# Substitutions in a minibinder for a type I restriction enzyme R protein domain

The target is Type I restriction enzyme R protein N-terminal domain-containing protein, from bacteria.

Target sequence: MRSSFIFPVLREVYKGYAEHYALWIKKPIAYDEMLSGTPDYFISTRSELGKLVGTPLIMLVEAKKNDFEQGWGQCLSELVAAQKINAELDIPVYGIVSDGTQWQFGQLAGDTFTQNRTSFSMDNLPVLFGAIDSVFKAASEVYQKTSTP

Starting binder: QLSLLEELKKEFSIFVLDYLKEGGIPGKIPNLAKNFEIAFKVVKEIVEENPEKKKDVFRLAIEFLRDNDNFTEEELKEYILSQ

The predicted pose of the binder on its target:
Amino acid sequence: MRSSFIFPVLREVYKGYAEHYALWIKKPIAYDEMLSGTPDYFISTRSELGKLVGTPLIMLVEAKKNDFEQGWGQCLSELVAAQKINAELDIPVYGIVSDGTQWQFGQLAGDTFTQNRTSFSMDNLPVLFGAIDSVFKAASEVYQKTSTP
Amino acid sequence: QLSLLEELKKEFSIFVLDYLKEGGIPGKIPNLAKNFEIAFKVVKEIVEENPEKKKDVFRLAIEFLRDNDNFTEEELKEYILSQ
């Protein structure tokens, strides 16, 4: 039941970025046989055709009940896969693992994974929305720099 | 039932979470992407040839990762195979 709030929260923030980004649900990603996965949700840039996953992939979200260890295990492998798919180590890829109540954030940039020490709670929606929004803002800044002469 | 890769991903995530818990500063794991890729490749190769050693191979790989944050496939493979 609590995990049912993950998509509505994510979508509410995503709506402000939908012109340039696409939200995918349970869409497989693969760089190769080992570096692959199916994130519960992820955000990419929009492709020209609209049906294909654009690059870069910027945010991956895993919904897990009572098992943040398994959630991060899945998310980390998908972050590495996404980074390889993007073929740009300078572009961070962000990860979110949530059970619907607590939300944990991290990023992979270059070879280094960094986890935010603070988890965010559904009990404070404005702060949680701000945290998700900050990922979109950070990704937009990097993407604009790398794609505009 | 979990595949070999899913089992290894779970063990790796336990290592990552333990590492971050021990850190005490904004959690950073240097070389994670490179080391993750090396560990999966080497462990998959060894376990596929020696399925009965899976539990030991996982344990040895995680022990190596705790002590080494910059290594090659050969270094990890030699460590595991030396026992």

All structures and effects on binding here are computed estimates, untested by experiment.

## L17K/E37I

Q: Is L17K/E37I predicted to improve on the starting binder?

A: Yes, and it becomes the working design. In the binder's first helix, Lys17 keeps leucine's contact with target Glu69 and adds a salt bridge to it. In the second helix, Ile37 trades glutamate's salt bridge with target Lys84 for contact with target Met34, Leu35 and Val80. Both exchanges suit their surroundings, matching opposite charges and nonpolar surfaces, so either could explain the gain.

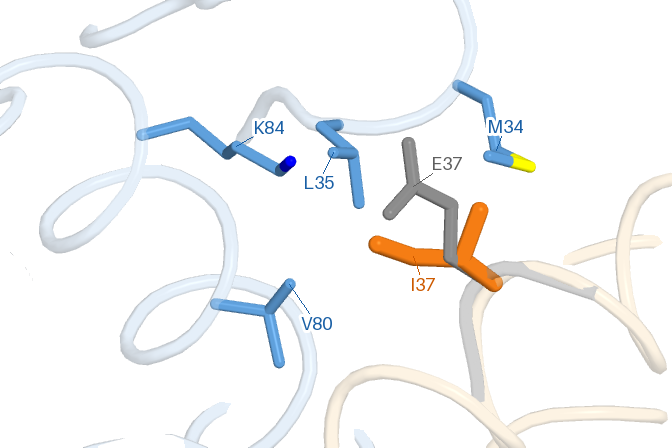
E37I near target Met34, Leu35, Val80 and Lys84, with the old side chain gray, the new one orange and target residues blue. Throughout, dashed lines are the polar contacts of just the one model drawn; the discussion ignores those that don't recur across predictions.

## F12K/L32Y

Q: Should F12K/L32Y be expected to be a downgrade from the working design?

A: Yes, a large one, with no reliable modeled complex. Binder Leu32, starting the second helix, rests against target Leu76 and Phe113, where tyrosine may be too bulky. Binder Phe12 has no consistent target contact, but a charge there could disturb the fold.

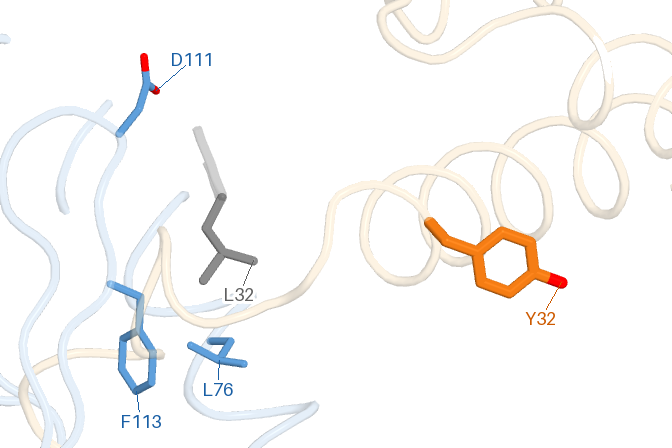
L32Y overlaid on the earlier pose, beside target Leu76, Asp111 and Phe113.

## F12H/K28Y/I37F

Q: Is F12H/K28Y/I37F a better predicted binder than the working design?

A: No, a far poorer one, whose placement is uncertain. Phenylalanine may crowd the nonpolar patch that binder Ile37 occupies. The candidate also replaces Phe12 again, along with the loop residue Lys28, which touches target Thr114, so the cause is unresolved.

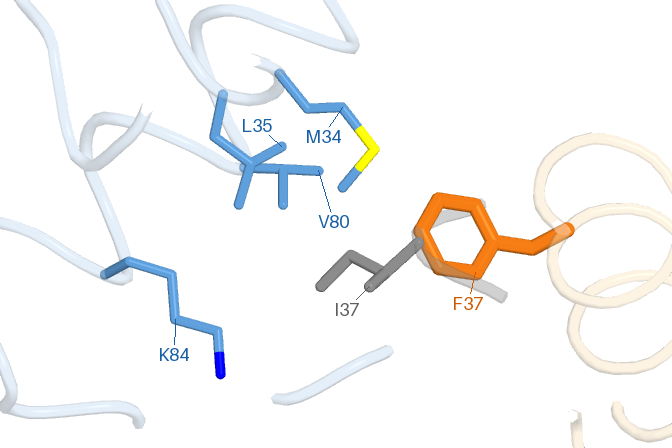
I37F overlaid on the earlier pose, near target Met34, Leu35 and Val80.

## L20S/P30H/I37V

Q: What does L20S/P30H/I37V do to the complex's predicted strength?

A: It weakens it greatly, leaving no dependable arrangement. Binder Leu20, in the first helix against target Gln115, and Ile37 both shrink, probably sacrificing packing. Binder Pro30 only grazes target Asp111 and Thr112, but its ring may stiffen the loop.

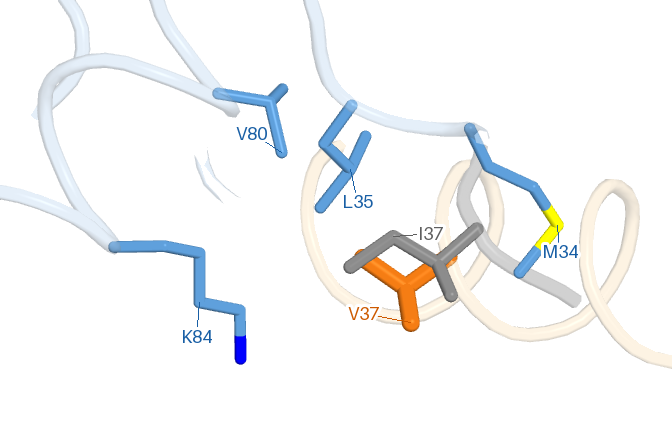
I37V near target Met34, Leu35 and Val80.

## V16L/K17G

Q: Does V16L/K17G reduce the binder's predicted hold on the target?

A: No, the hold becomes firmer, and both substitutions join the working design. Binder Leu16 meets target Leu76 as valine did, and its longer side chain may fit better. Gly17 gives up the salt bridge and merely brushes target Glu69 and Gly73, so that bridge appears dispensable.

Contacts shift along the first helix. Binder Leu5 reaches target Glu33, Lys9 leaves target Ser77 and hydrogen bonds to Ser36 and the Glu33 backbone, and Ser13 loses its bond to the target's Glu69 backbone. The helix may have reseated, though neither substitution can be credited alone.

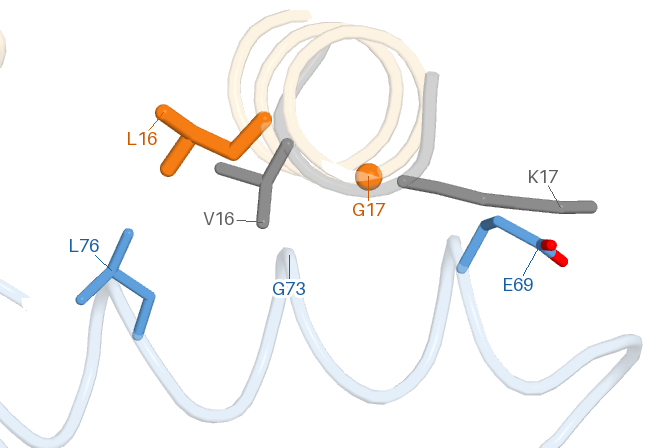
V16L/K17G near target Glu69, Gly73 and Leu76, with the old binder overlaid on the new pose.

## P30A/L32N/F40L

Q: Would P30A/L32N/F40L be a predicted improvement over the working design?

A: No, a long step backward, with no trustworthy docking. Asparagine puts a polar amide where binder Leu32 covers target Leu76 and Phe113. Replacing Phe40 in the second helix may thin the contact with target Met34, and losing Pro30 may loosen the loop.

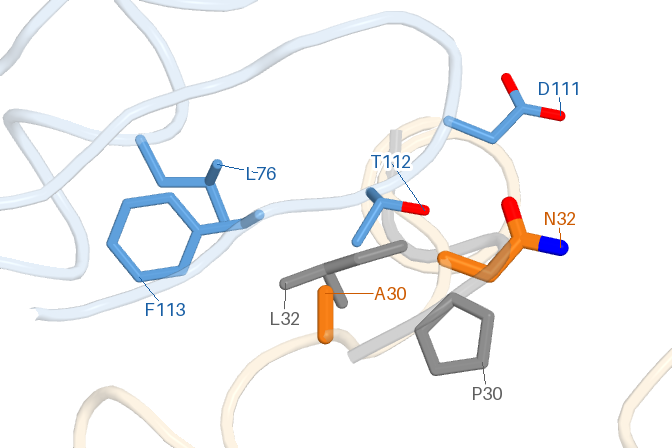
L32N and P30A beside target Leu76, Asp111, Thr112 and Phe113.

## K9M/K28E/A33N

Q: Does K9M/K28E/A33N count as a predicted downgrade?

A: Yes, a severe one, and the binding geometry becomes doubtful. Methionine cannot make binder Lys9's hydrogen bonds to target Glu33 and Ser36. Binder Ala33, early in the second helix, sits against target Leu108 and Asp111, perhaps leaving asparagine too little room. Glu28 also reverses a charge beside target Thr112.

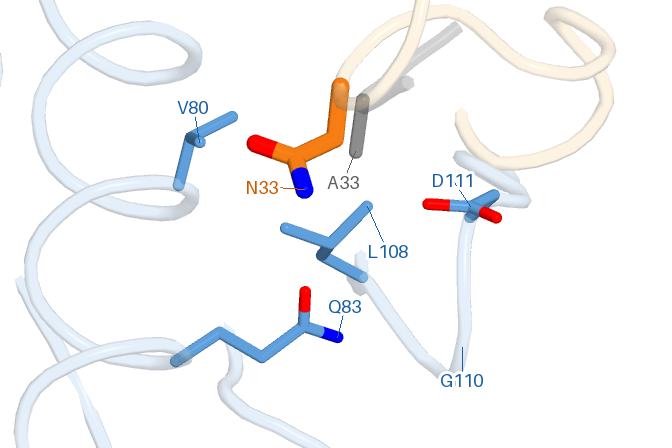
A33N overlaid on the earlier pose, near target Val80, Leu108 and Asp111.

## G27Q/K41P

Q: Is G27Q/K41P expected to bind better than the working design?

A: No, much worse, with no convincing bound structure. Binder Gly27 forms a backbone hydrogen bond with target Gln115, possibly in a conformation glutamine adopts poorly. Binder Lys41 hardly reaches target Met34, but proline could kink the second helix.

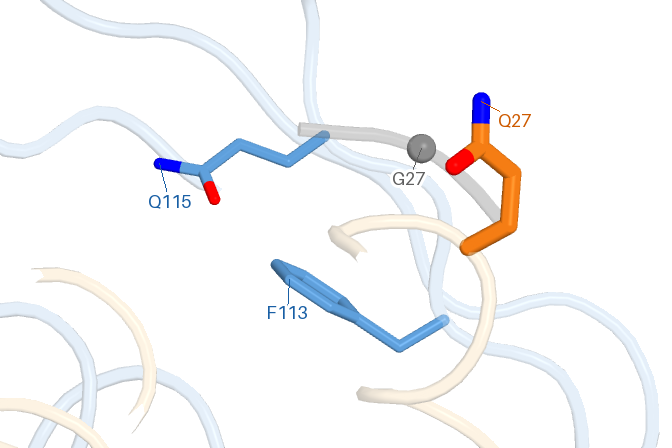
G27Q overlaid on the earlier pose, beside target Phe113 and Gln115.

## N31T/A33D/F40L

Q: How does N31T/A33D/F40L affect predicted binding strength?

A: It lowers it sharply, and the complex is no longer well defined. The backbones of binder Asn31 and Ala33 hydrogen bond to that of target Asp111. Aspartate at 33 could both crowd and repel Asp111, while threonine may distort the approach to the helix. Phe40's ring against target Met34 is also lost.

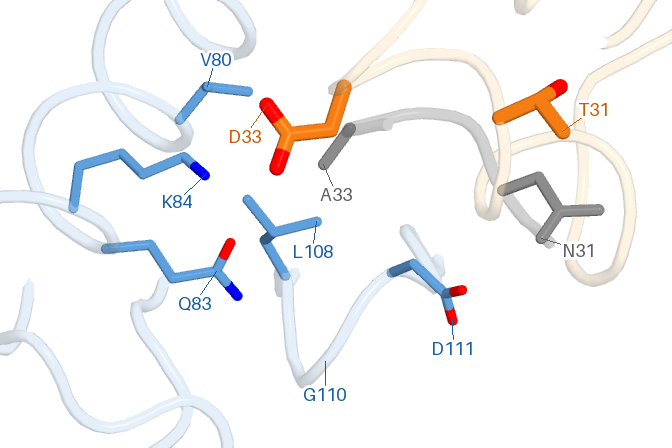
A33D and N31T near target Val80, Leu108 and Asp111.

## K21A/K34V/K41Q

Q: Is K21A/K34V/K41Q expected to loosen the binder's hold?

A: Yes, drastically, leaving its position unclear. Binder Lys21 lies against target Glu69, and Lys34 against target Asp111, so removing their charges may forfeit attraction to these acids. Lys41's marginal contact with target Met34 explains little.

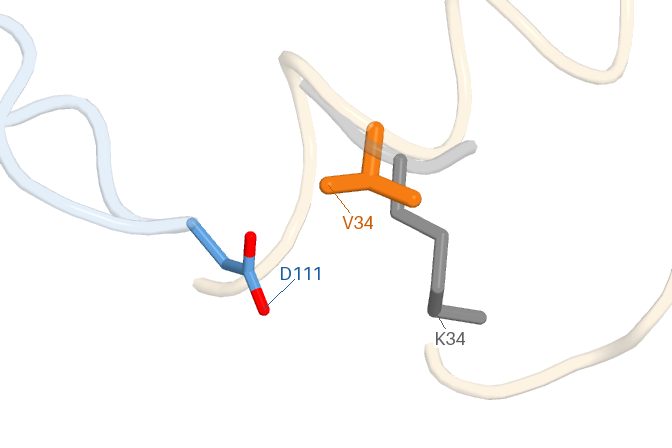
K34V beside target Asp111.

## L20F/K28R/K34Y

Q: Is L20F/K28R/K34Y an improvement in predicted binding?

A: No, a major setback, without a credible docked model. Binder Leu20 now nestles against target Trp72 and Phe113, where a rigid ring may fit badly. Tyr34 removes the positive charge beside target Asp111, whereas Arg28 preserves the one near target Thr112.

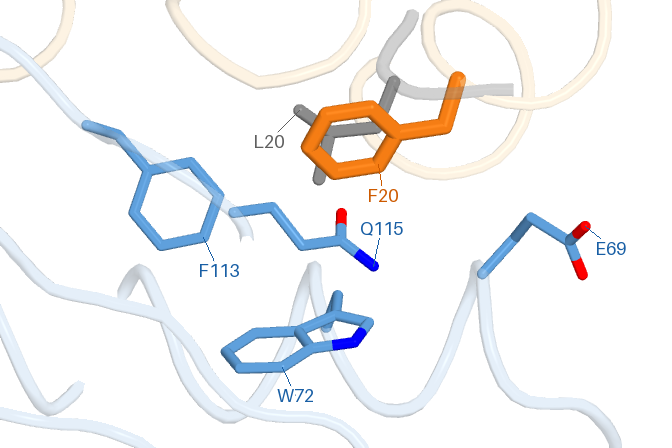
L20F near target Trp72, Phe113 and Gln115.

## S13D/A33V

Q: Should we regard S13D/A33V as a predicted downgrade?

A: Yes, a steep one, with no secure placement. Binder Ser13 skims target Gly73, Gln74 and Ser77, where aspartate might bury a charge. Valine keeps position 33 nonpolar but adds bulk against target Leu108 and Asp111. Together with the asparagine and aspartate candidates, this suggests a size limit.

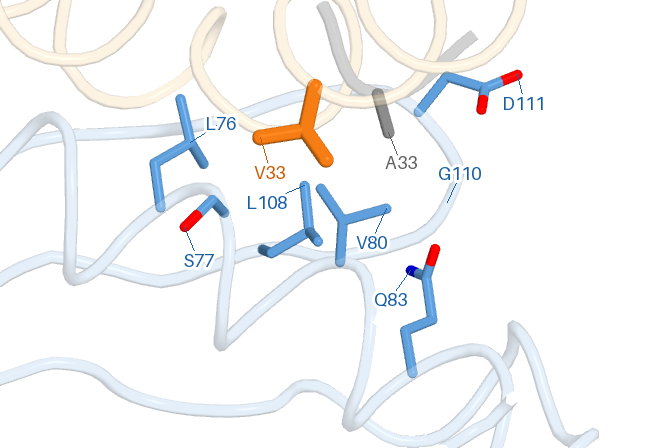
A33V overlaid on the earlier pose, near target Val80, Leu108 and Asp111.

## L20Y/L32H

Q: Does L20Y/L32H make the better binder in the predictions?

A: No, a much poorer one, whose orientation is unresolved. Both binder leucines contact target Phe113, with Leu20 also meeting Trp72 and Leu32 meeting Leu76. Rings with polar groups probably match this hydrophobic surface less well.

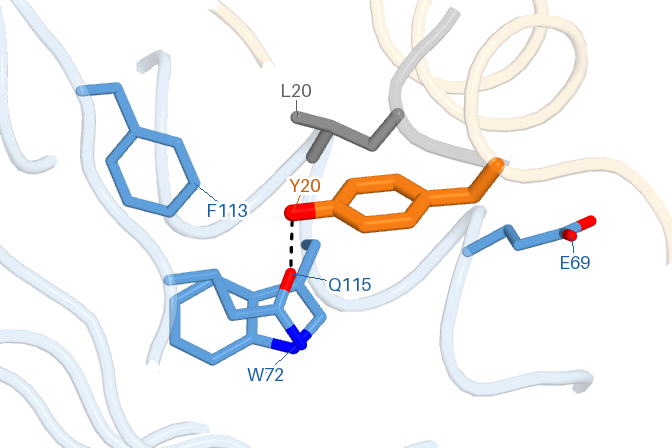
L20Y near target Trp72, Phe113 and Gln115.

## L16E/K21Q/P26Y

Q: What happens to the complex's computed strength with L16E/K21Q/P26Y?

A: It falls greatly, and no firm binding mode emerges. Glu16 brings a charge to the binder's nonpolar contact with target Leu76, a plausible penalty. Gln21 removes the charge beside target Glu69, and Tyr26 replaces a loop proline touching target Arg117.

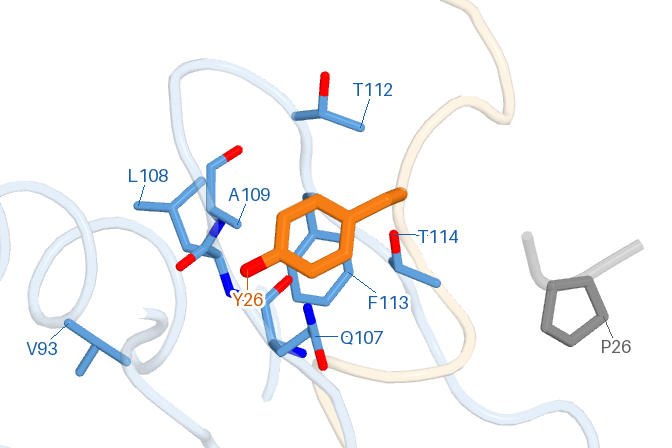
P26Y overlaid on the earlier pose, with target Gln107, Thr112, Phe113 and Thr114.

## K28R/P30I/L32V

Q: Does K28R/P30I/L32V lessen the modeled hold on the target?

A: Yes, greatly, and the docking is unreliable. Binder Val32 remains hydrophobic but may be too short to reach target Leu76 and Phe113. Ile30 removes the loop's proline near target Asp111, and even the conservative Arg28 cannot be ruled out as a cause.

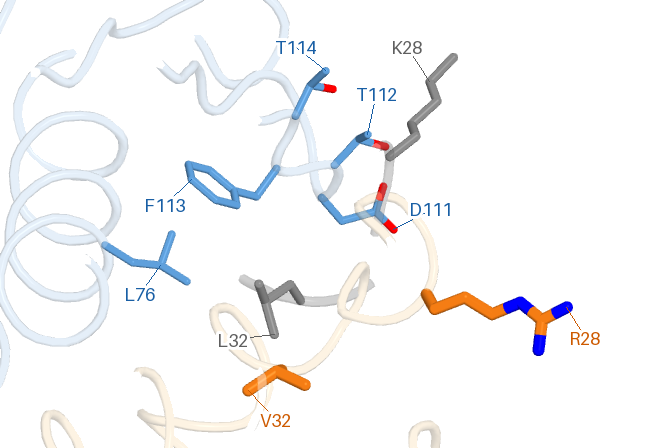
L32V and K28R near target Leu76, Thr112 and Phe113.

## L2M/P26E/I29F

Q: Is L2M/P26E/I29F predicted to improve on the working design?

A: Yes, by a wide margin, and all three substitutions are kept. In the binder's loop, Phe29 retains isoleucine's backbone hydrogen bond to target Phe113 and now also leans against that residue. This may drive the gain, but it is not tested alone. Glu26 has only slight contact with target Arg117, less than proline had, and position 2 still makes no consistent contact.

Elsewhere, binder Lys41 settles against target Met34 and Lys44 forms a salt bridge with target Glu33. Binder Leu32 loses contact with target Phe113, as does Lys28 with Thr112.

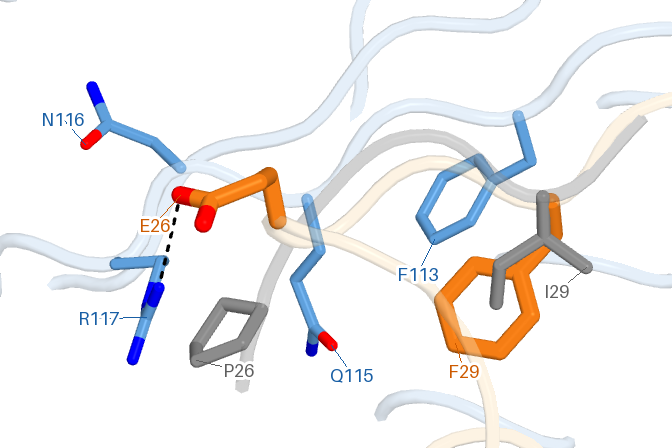
I29F and P26E beside target Phe113, Gln115 and Arg117.

## The resulting design and the target's preferences

The best design carries L2M/V16L/K17G/P26E/I29F/E37I. Its modeled interface is well defined, and it is predicted to bind far better than the start.

Final binder: QMSLLEELKKEFSIFLGDYLKEGGIEGKFPNLAKNFIIAFKVVKEIVEENPEKKKDVFRLAIEFLRDNDNFTEEELKEYILSQ

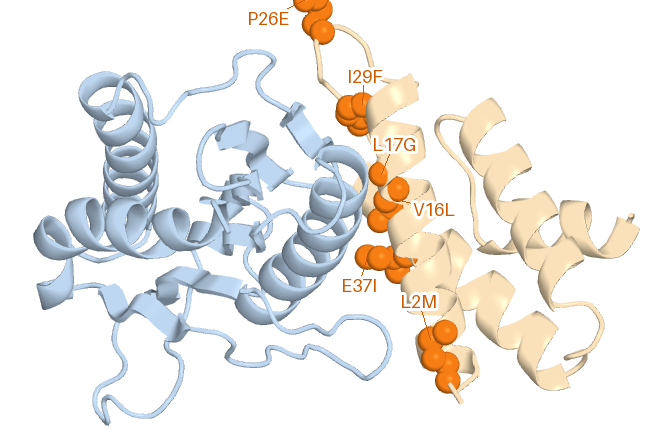
The final complex, with the target pale blue, the binder pale orange and side chains that differ from the start as orange spheres.

The predictions favor a binder whose backbone follows the target's edge, with Gly27 bonding to target Gln115, Phe29 to Phe113, and residues 31 to 34 to Asp111.

They also favor well-fitted nonpolar side chains. Binder Leu16, Leu20 and Leu32 cover target Leu76, with Leu20 also reaching Trp72 and Phe113. Phe29 adds a ring against Phe113, and small Ala33 fits beside Leu108. Binder Phe36, Ile37 and Phe40 span target Val80, Leu35 and Met34. Around this core, binder lysines suit the target's acidic residues: Lys9 and Lys44 at Glu33, Lys21 at Glu69, and Lys34 at Asp111.

The predictions discourage enlarging Ala33, replacing the core leucines, resizing Ile37, removing Phe12 or Pro30, and putting proline within the second helix. Every candidate combines substitutions, so these preferences for individual positions remain inferences.